# Side-chain replacements in a minibinder against Cocleimonas phasin

The starting design was a 70-residue minibinder whose two helices, joined by a short loop, lay along the helices of a phasin protein from Cocleimonas.

Target sequence: MQQWIDLNTKIANDSLATLKQFGELNVKTTEAFFAQQKEMTEGLTSTTEQNIEKLSAAKDPKDFFEMQNEMFQNSINFAMGNWKKAMSTVETNRDAYKKLSEKSLKTAKGNMDKVVESAKKTTTEATEAAKKAVKAAK

Starting binder: SDDKEEKKRFIKRIIRRYLAEQLPPILGQAGFVIPLAAAGNPDQVERFEDRQVELFDDLVEKLDRLIDRI

Modelled complex:
């Protein structure tokens, strides 16, 4: 009775701890992406202002065309930089989720091993009780 | 003059086209993280959504002001 109660309490507590750990990791992942979104919005605002200033300063159609081409090239570099940062965040968070999943599976396996051990012990005790009952009937 | 106003219209058109290319990837990132936050802590989902709306509203307002100053 007490051993079964203790085992169920441990399984419940381990399950709640696992859910909390995944929740905390999700929060950290969300905050990392929000920080990147904020950097991207600030970068876009700054780059747009610079592009307006350059285009406004153009002296003739040739300067305008050249500044347009530079703006387009810089926009590609900006987008690639944003992509590299996003992929780095994805990879870092993926490793953390992998480690947490492996830890959670190890805990679950340990708890299942205890359930199997408890079931074997119960079976052994019932067998011994049956043997005693047979001998006593003699 | 007419030349200055034509130049301003041309710049606005170019900047709007540039922004039409740059905004969707930035805005679309919200679609990846909201489901993740919902799975982890439902209480935080509304706060995160509010923060993203505020961030993007602030961005759009700033960009509109830049274009208006052309």
């Amino acid at each position: 009775m007490q051993q079964w109660i203790d085992l169920n309490t441990k399984i419940a507590n381990d399950s709640l701890a696992t859910l909390k750990q995944f929740g905390e990791l999700n929060v950290k992942t969300t905050e990392a992406f929000f920080a990147q979104q904020k950097e991207m919005t600030e970068g876009l605002t700054s780059t747009t202002e610079q592009n307006i200033e350059k285009l406004s300063a153009a002296k003739d159609p040739k300067d305008f065309f050249e500044m347009q081409n530079e703006m387009f090239q810089n926009s590609i570099n900006f987008a690639m930089g944003n992509w590299k940062k996003a992929m780095s965040t994805v990879e870092t968070n993926r490793d953390a989720y992998k480690k947490l999943s492996e830890k959670s599976l190890k805990t679950a396996k340990g708890n299942m091993d205890k359930v199997v051990e408890s079931a074997k012990k119960t079976t052994t005790e019932a067998t011994e009780a049956a043997k005693k009952a047979v001998k006593a009937a003699k | 003059s007419d030349d200055k106003e034509e130049k301003k219209r041309f710049i606005k058109r170019i900047i709007r086209r540039y922004l039409a290319e740059q905004l969707p990837p930035i805005l679309g990132q919200a679609g990846f993280v909201i489901p993740l936050a919902a799975a982890g802590n439902p209480d935080q989902v509304e706060r995160f959504e509010d923060r993203q709306v505020e961030l993007f509203d602030d961005l759009v307002e700033k960009l509109d002001r830049l274009i208006d100053r052309i």

On the binder's first helix, F10, I11 and I14 met target F64, while Y18, L19 and Q22 gathered around target L44. On the second, F48 rested on target T30, and R51, Q52 and L55 on target F34.

All structures and binding changes described here were predicted by computer, not measured in a laboratory. Each candidate was built from and compared with the best design so far, called the reference.

## A to N at position 39

Binder A39, in the loop, only grazed target N26. Its replacement was predicted to help binding, and this candidate became the reference. Binder N39 brushed target Y97, while binder Q29 gained contact with target W83 and a hydrogen bond to the backbone of target N82. The benefit may have come from this wider resettling.

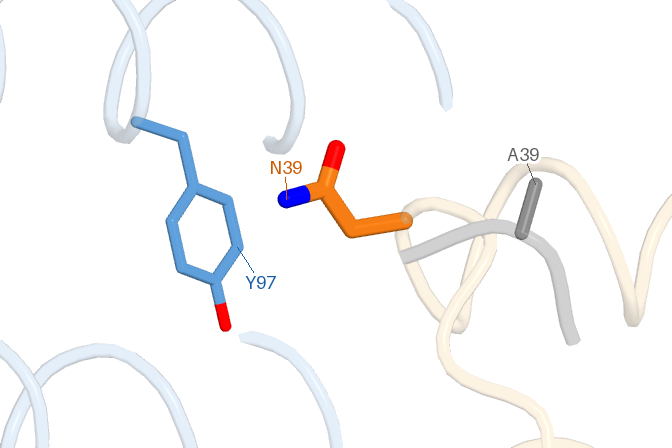
A to N at position 39 near target Y97, with the old side chain overlaid in gray, the new in orange and the target in blue. Only one of the repeated predictions is pictured each time, with dashes for its possible hydrogen bonds; the description keeps to bonds found in a majority of the models.

## F to V at position 32

Binder F32, in the first helix, lay against target W83. In terms of predicted binding, valine was neither a gain nor a loss, and the reference stood. It still reached target W83, suggesting that the ring was dispensable.

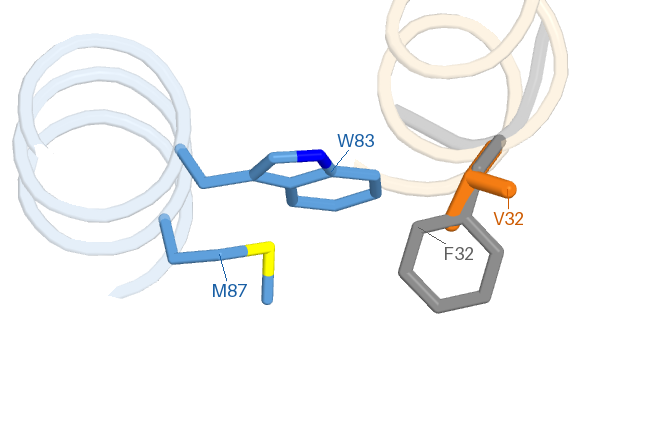
F to V at position 32, with target W83 and M87.

## Q to V at position 44

Binder Q44, in the second helix, lightly touched target T30. The replacement was a predicted setback and was dropped. Valine sat more firmly on T30, but binder L19 lost target T48 and binder F48 lost target F33, which perhaps outweighed the local gain.

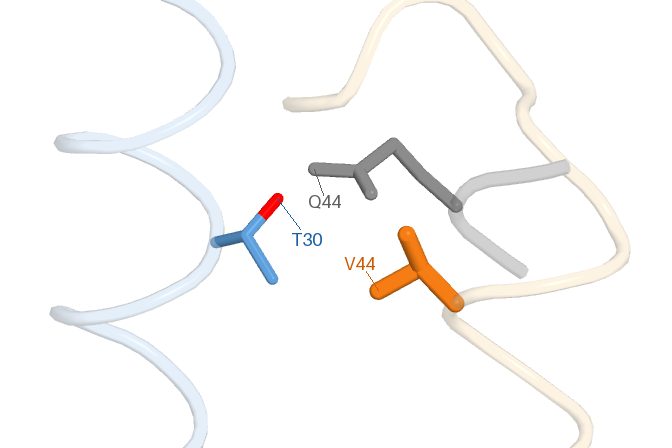
Q to V at position 44, overlaid beside target T30.

## L to F at position 19

Binder L19, in the first helix, contacted target L44 and T48. This candidate was expected to bind far more weakly and was set aside. Phenylalanine kept only T48, and binder I15 lost target N51. The ring was probably too bulky for the site.

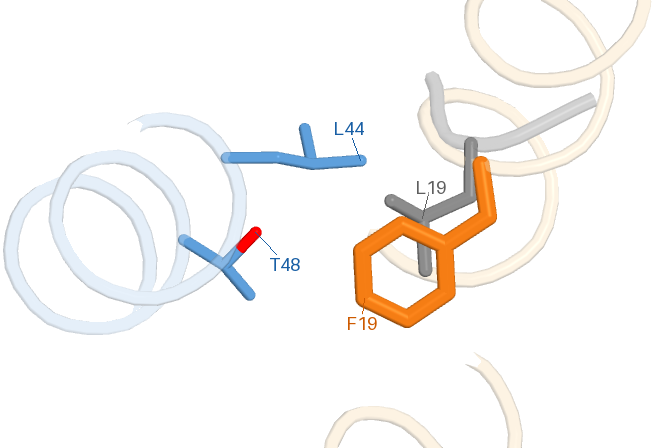
L to F at position 19, with target L44 and T48.

## F to Y at position 10

Binder F10, in the first helix, rested on target F64. Predicted affinity was maintained with tyrosine, leaving the reference in place. The contact persisted, and the added hydroxyl apparently contributed little.

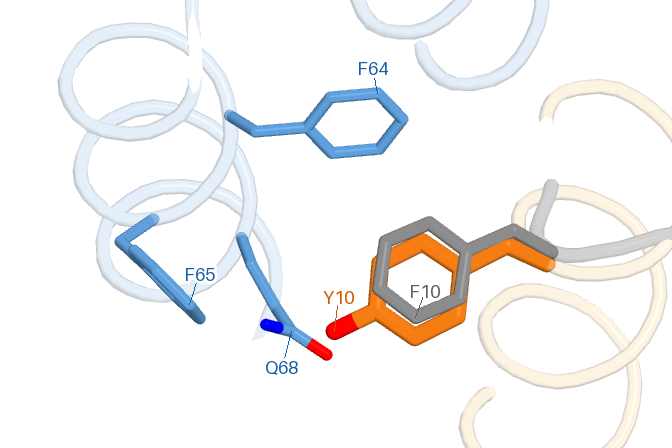
F to Y at position 10, with target F64, F65 and Q68.

## A to Q at position 37 and R to I at position 51

Binder A37, in the first helix, touched target F33; binder R51, in the second, met target F34 and formed a salt bridge with target E31. The computed verdict was a large loss, and the pair was dropped. The candidate could not be placed reliably, so no contacts showed which replacement was responsible.

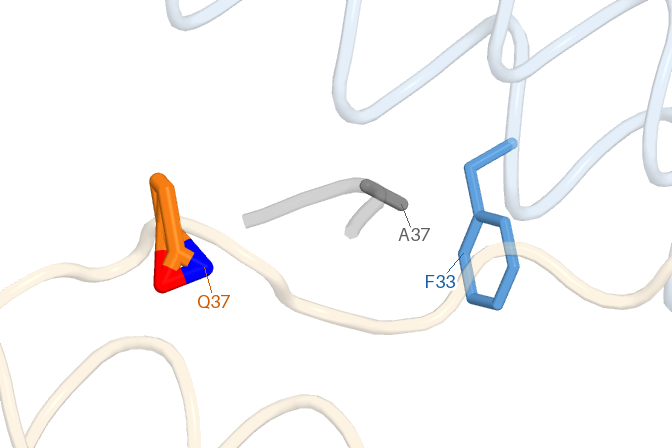
A to Q at position 37, overlaid on the reference pose near target F33.

## I to F at position 11

Binder I11, in the first helix, sat against target L55 and S56. Phenylalanine was predicted to hurt binding severely and was not kept. No dependable pose emerged, possibly because the ring could not fit where the smaller, branched side chain had.

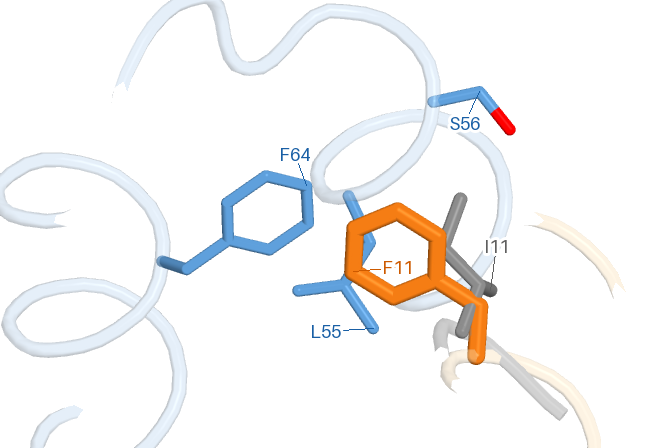
I to F at position 11, overlaid on the reference pose near target L55, S56 and F64.

## A to I at position 37 and R to M at position 51

Binder A37 touched target F33, and binder R51 engaged target E31 and F34. For modelled binding, the pair was neither a step forward nor back, and the reference stayed. Isoleucine reached target T29 and F33; methionine kept target F34 without the salt bridge. Either that bridge mattered little or new packing offset its loss.

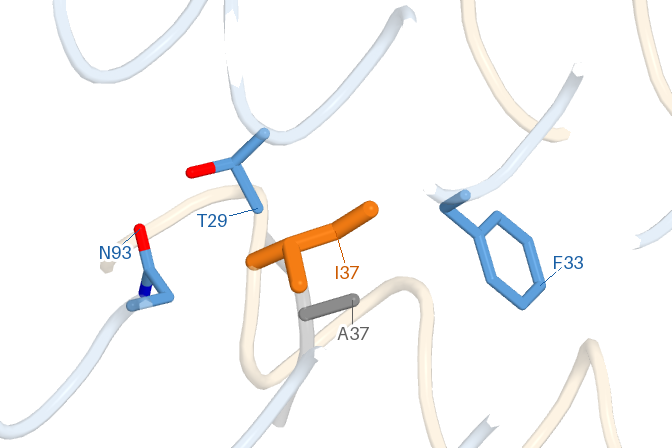
A to I at position 37, with target T29, F33 and N93.

## F to R at position 48

Binder F48, in the second helix, nestled among target T30, F33 and F34. Arginine was a major predicted setback and was discarded. The pose became uncertain; a charged group presumably suited this largely nonpolar patch poorly.

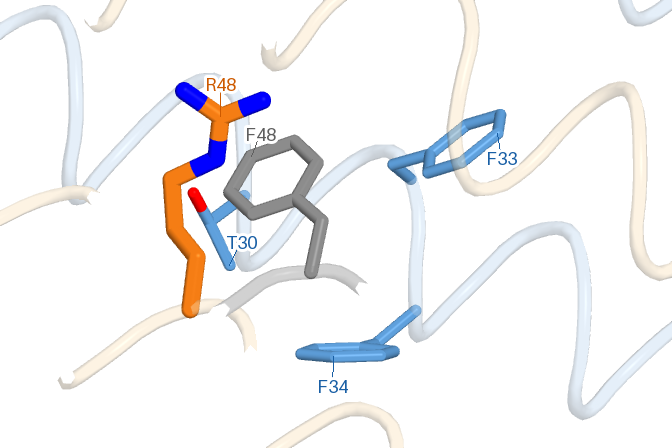
F to R at position 48, with target T30, F33 and F34.

## L to A at position 23

Binder L23, in the first helix, skimmed target L44. The candidate was expected to bind about as tightly as the reference, which was retained. Alanine made no lasting target contact, suggesting a peripheral position.

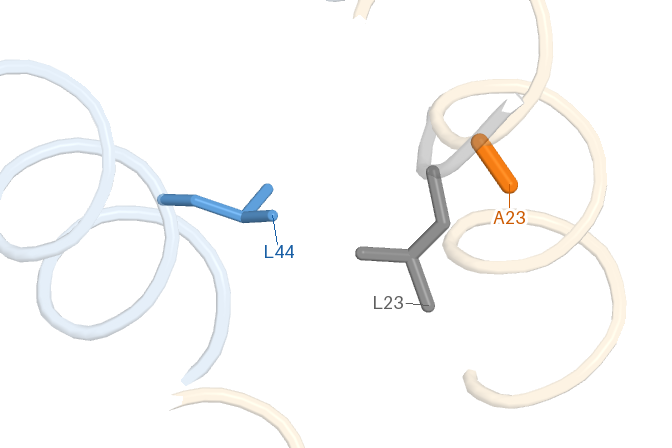
L to A at position 23, with target L44.

## I to L at position 26

Binder I26, in the first helix, leaned on target M40. Computed affinity held steady, and the reference was unchanged. Leucine added target L44, but binder L19 lost target T48, among other shifts that may have cancelled out.

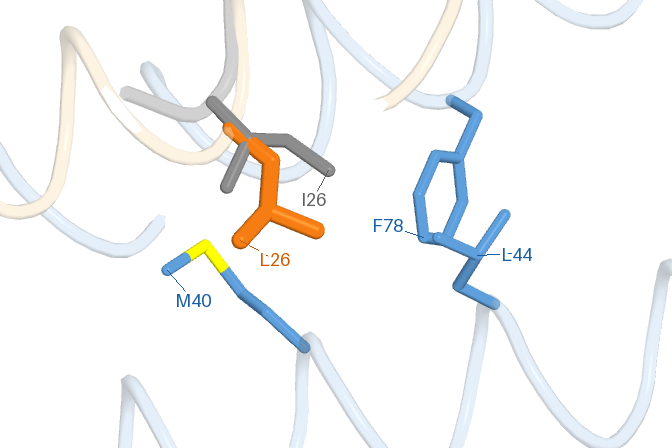
I to L at position 26, with target M40, L44 and F78.

## F to Y at position 32

Binder F32 contacted target W83. The predicted binding call was no change, so tyrosine was not adopted. It touched both W83 and M87 of the target, but the broader contact seemed to add little.

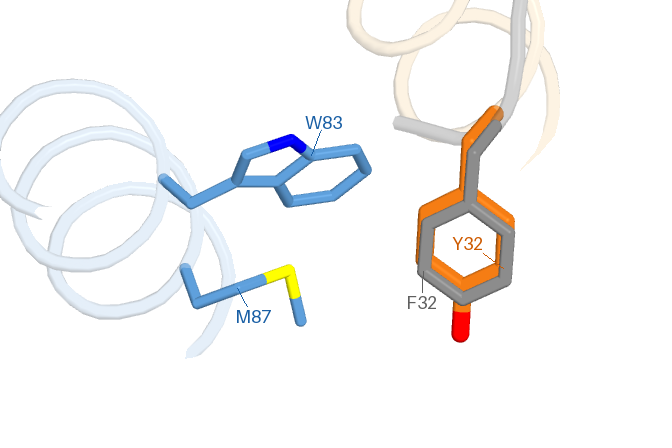
F to Y at position 32, with target W83 and M87.

## F to V at position 32 and R to I at position 51

Binder F32 lay on target W83, while binder R51 paired with target E31 and touched target F34. Together the replacements were predicted to help binding, and this candidate became the reference.

Valine kept target W83, while isoleucine gave up the salt bridge and lay against target F33 and F34. New hydrogen bonds joined binder Q22 to target S75 and the backbone of binder A37 to target N93. Since valine alone had been neutral, isoleucine apparently made the difference in this pairing, plausibly by matching the nonpolar rings. It was never tried alone, however, and had fared badly alongside binder Q37.

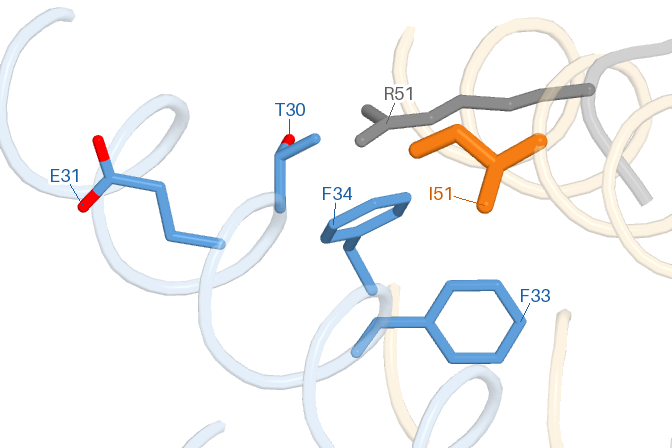
R to I at position 51, with target T30, E31, F33 and F34.

## I to L at position 26, alongside V32 and I51

Binder I26 still rested on target M40. In predicted binding, leucine was level with the new reference and was not carried forward. It kept the same partner, consistent with either isomer fitting here.

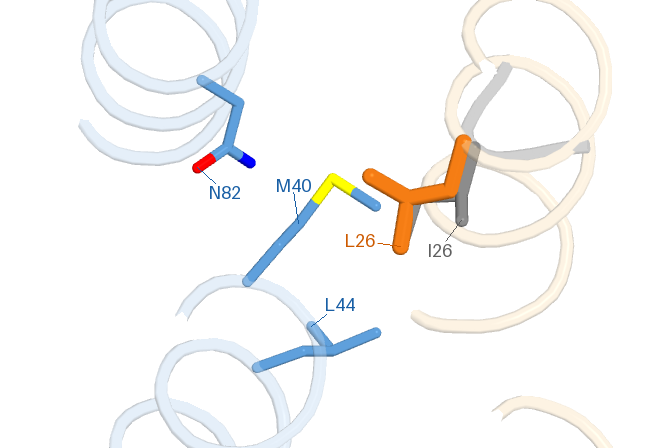
I to L at position 26, with target M40, L44 and N82.

## L to D at position 19

Binder L19 touched target L44 and T48. The prediction made aspartate a likely wash, and the reference stood. It lost L44 but stayed against T48 and hydrogen-bonded to it, perhaps in compensation. This position seemed to tolerate charge better than bulk.

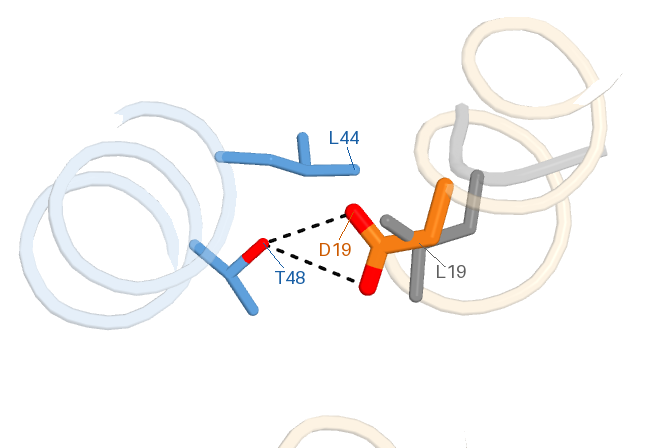
L to D at position 19, with target L44 and T48.

## G to L at position 40

Binder G40, in the loop, had no stable target contact. The candidate was expected to bind much more weakly and was rejected. Leucine grazed target T30, while binder A37 lost its hydrogen bond to target N93 and binder N39 left target Y97. Glycine may have allowed a turn that leucine could not adopt.

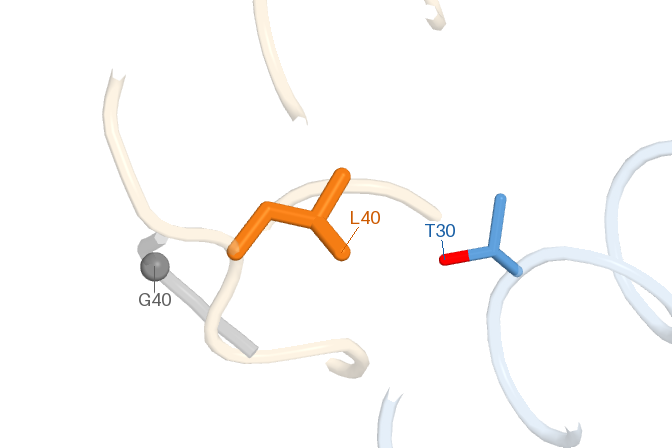
G to L at position 40, overlaid beside target T30.

## N to S at position 41 and F to Q at position 48

Binder N41, in the loop, brushed target N26, and binder F48 covered target T29, T30 and F33. Predicted affinity fell sharply, and neither replacement was kept. No reliable pose remained. Losing the ring was a plausible cause, given the arginine result, but the loop replacement could not be excluded.

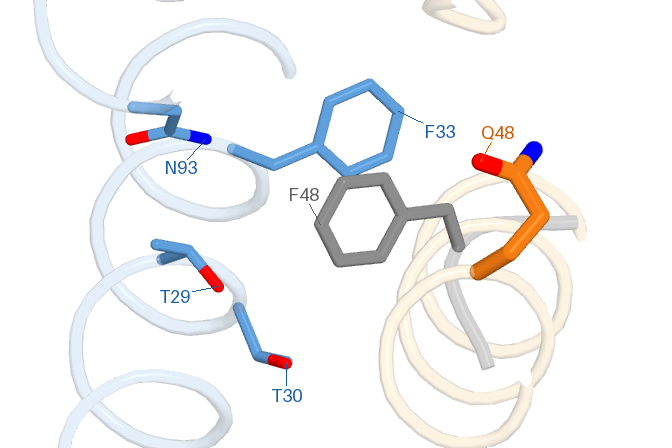
F to Q at position 48, overlaid on the reference pose near target T29, T30, F33 and N93.

## R to Q at position 13 and G to L at position 40

Neither binder R13, in the first helix, nor G40 held a steady target contact. The computed call was a large loss, and the pair was dropped. Glutamine found no lasting partner, leucine skimmed target N26, and binder Q22 lost its bond to target S75. The loop replacement probably sufficed, having done similar harm alone.

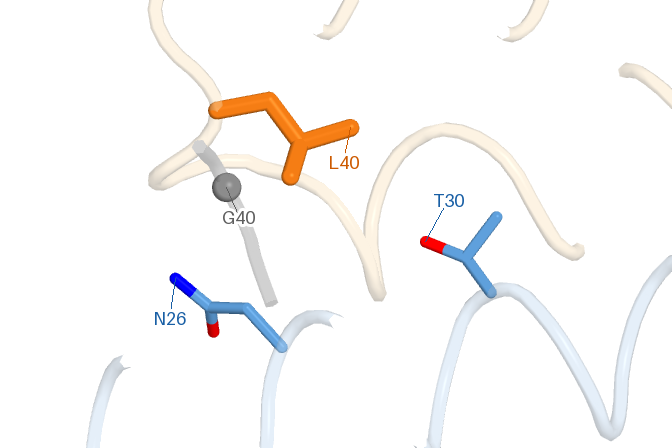
G to L at position 40, overlaid beside target N26 and T30.

## Q to D at position 22

Binder Q22, in the first helix, lay against target L44 and hydrogen-bonded to target S75. Aspartate was predicted to hurt binding greatly and was not kept. The binder's placement became uncertain; the shorter side chain may have missed S75 while putting charge beside L44.

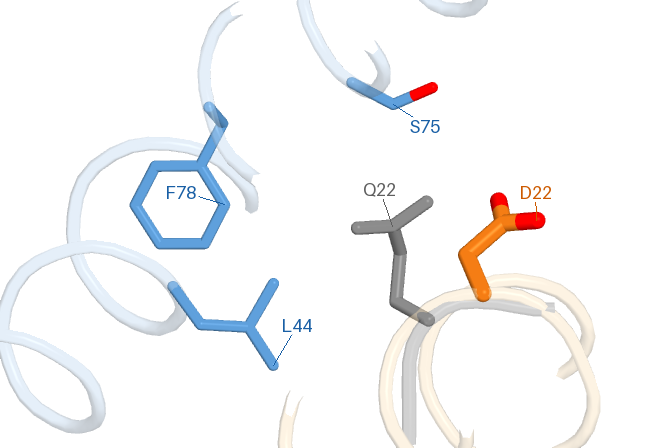
Q to D at position 22, overlaid on the reference pose near target L44, S75 and F78.

## The resulting design and the target's preferences

The best design carried A to N at position 39, F to V at position 32 and R to I at position 51. It was predicted to bind better than the start, with a confidently modelled interface.

Final binder: SDDKEEKKRFIKRIIRRYLAEQLPPILGQAGVVIPLAANGNPDQVERFEDIQVELFDDLVEKLDRLIDRI

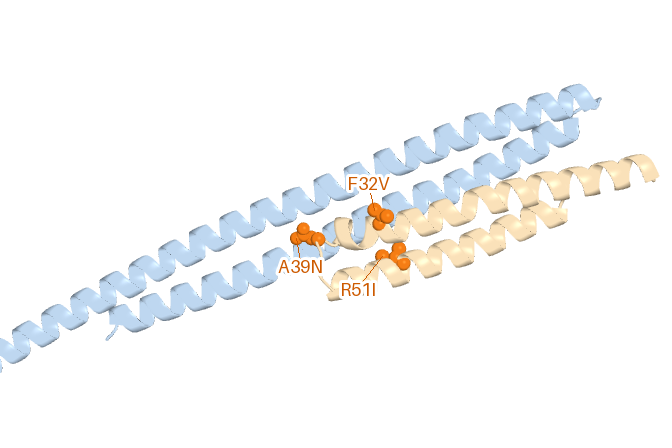
The final complex, with the target pale blue, the binder pale orange and the replaced side chains as orange spheres.

The predictions favored a long, mostly nonpolar interface. Binder I11 and I15 supplied branched side chains around target L55, while binder F48 and I51 covered the patch around target F33 and F34, where the salt bridge to target E31 was dispensable. They also favored glutamine at binder position 22, reaching target S75, and a binder loop containing N39 and G40. Binder positions 23, 26 and 32 tolerated the alternatives tried.

On the binder, the predictions argued against phenylalanine at 11 or 19, aspartate at 22, leucine at 40, valine at 44 and arginine at 48. Glutamine at 37 or 48 was also suspect, although each was tried only as part of a pair.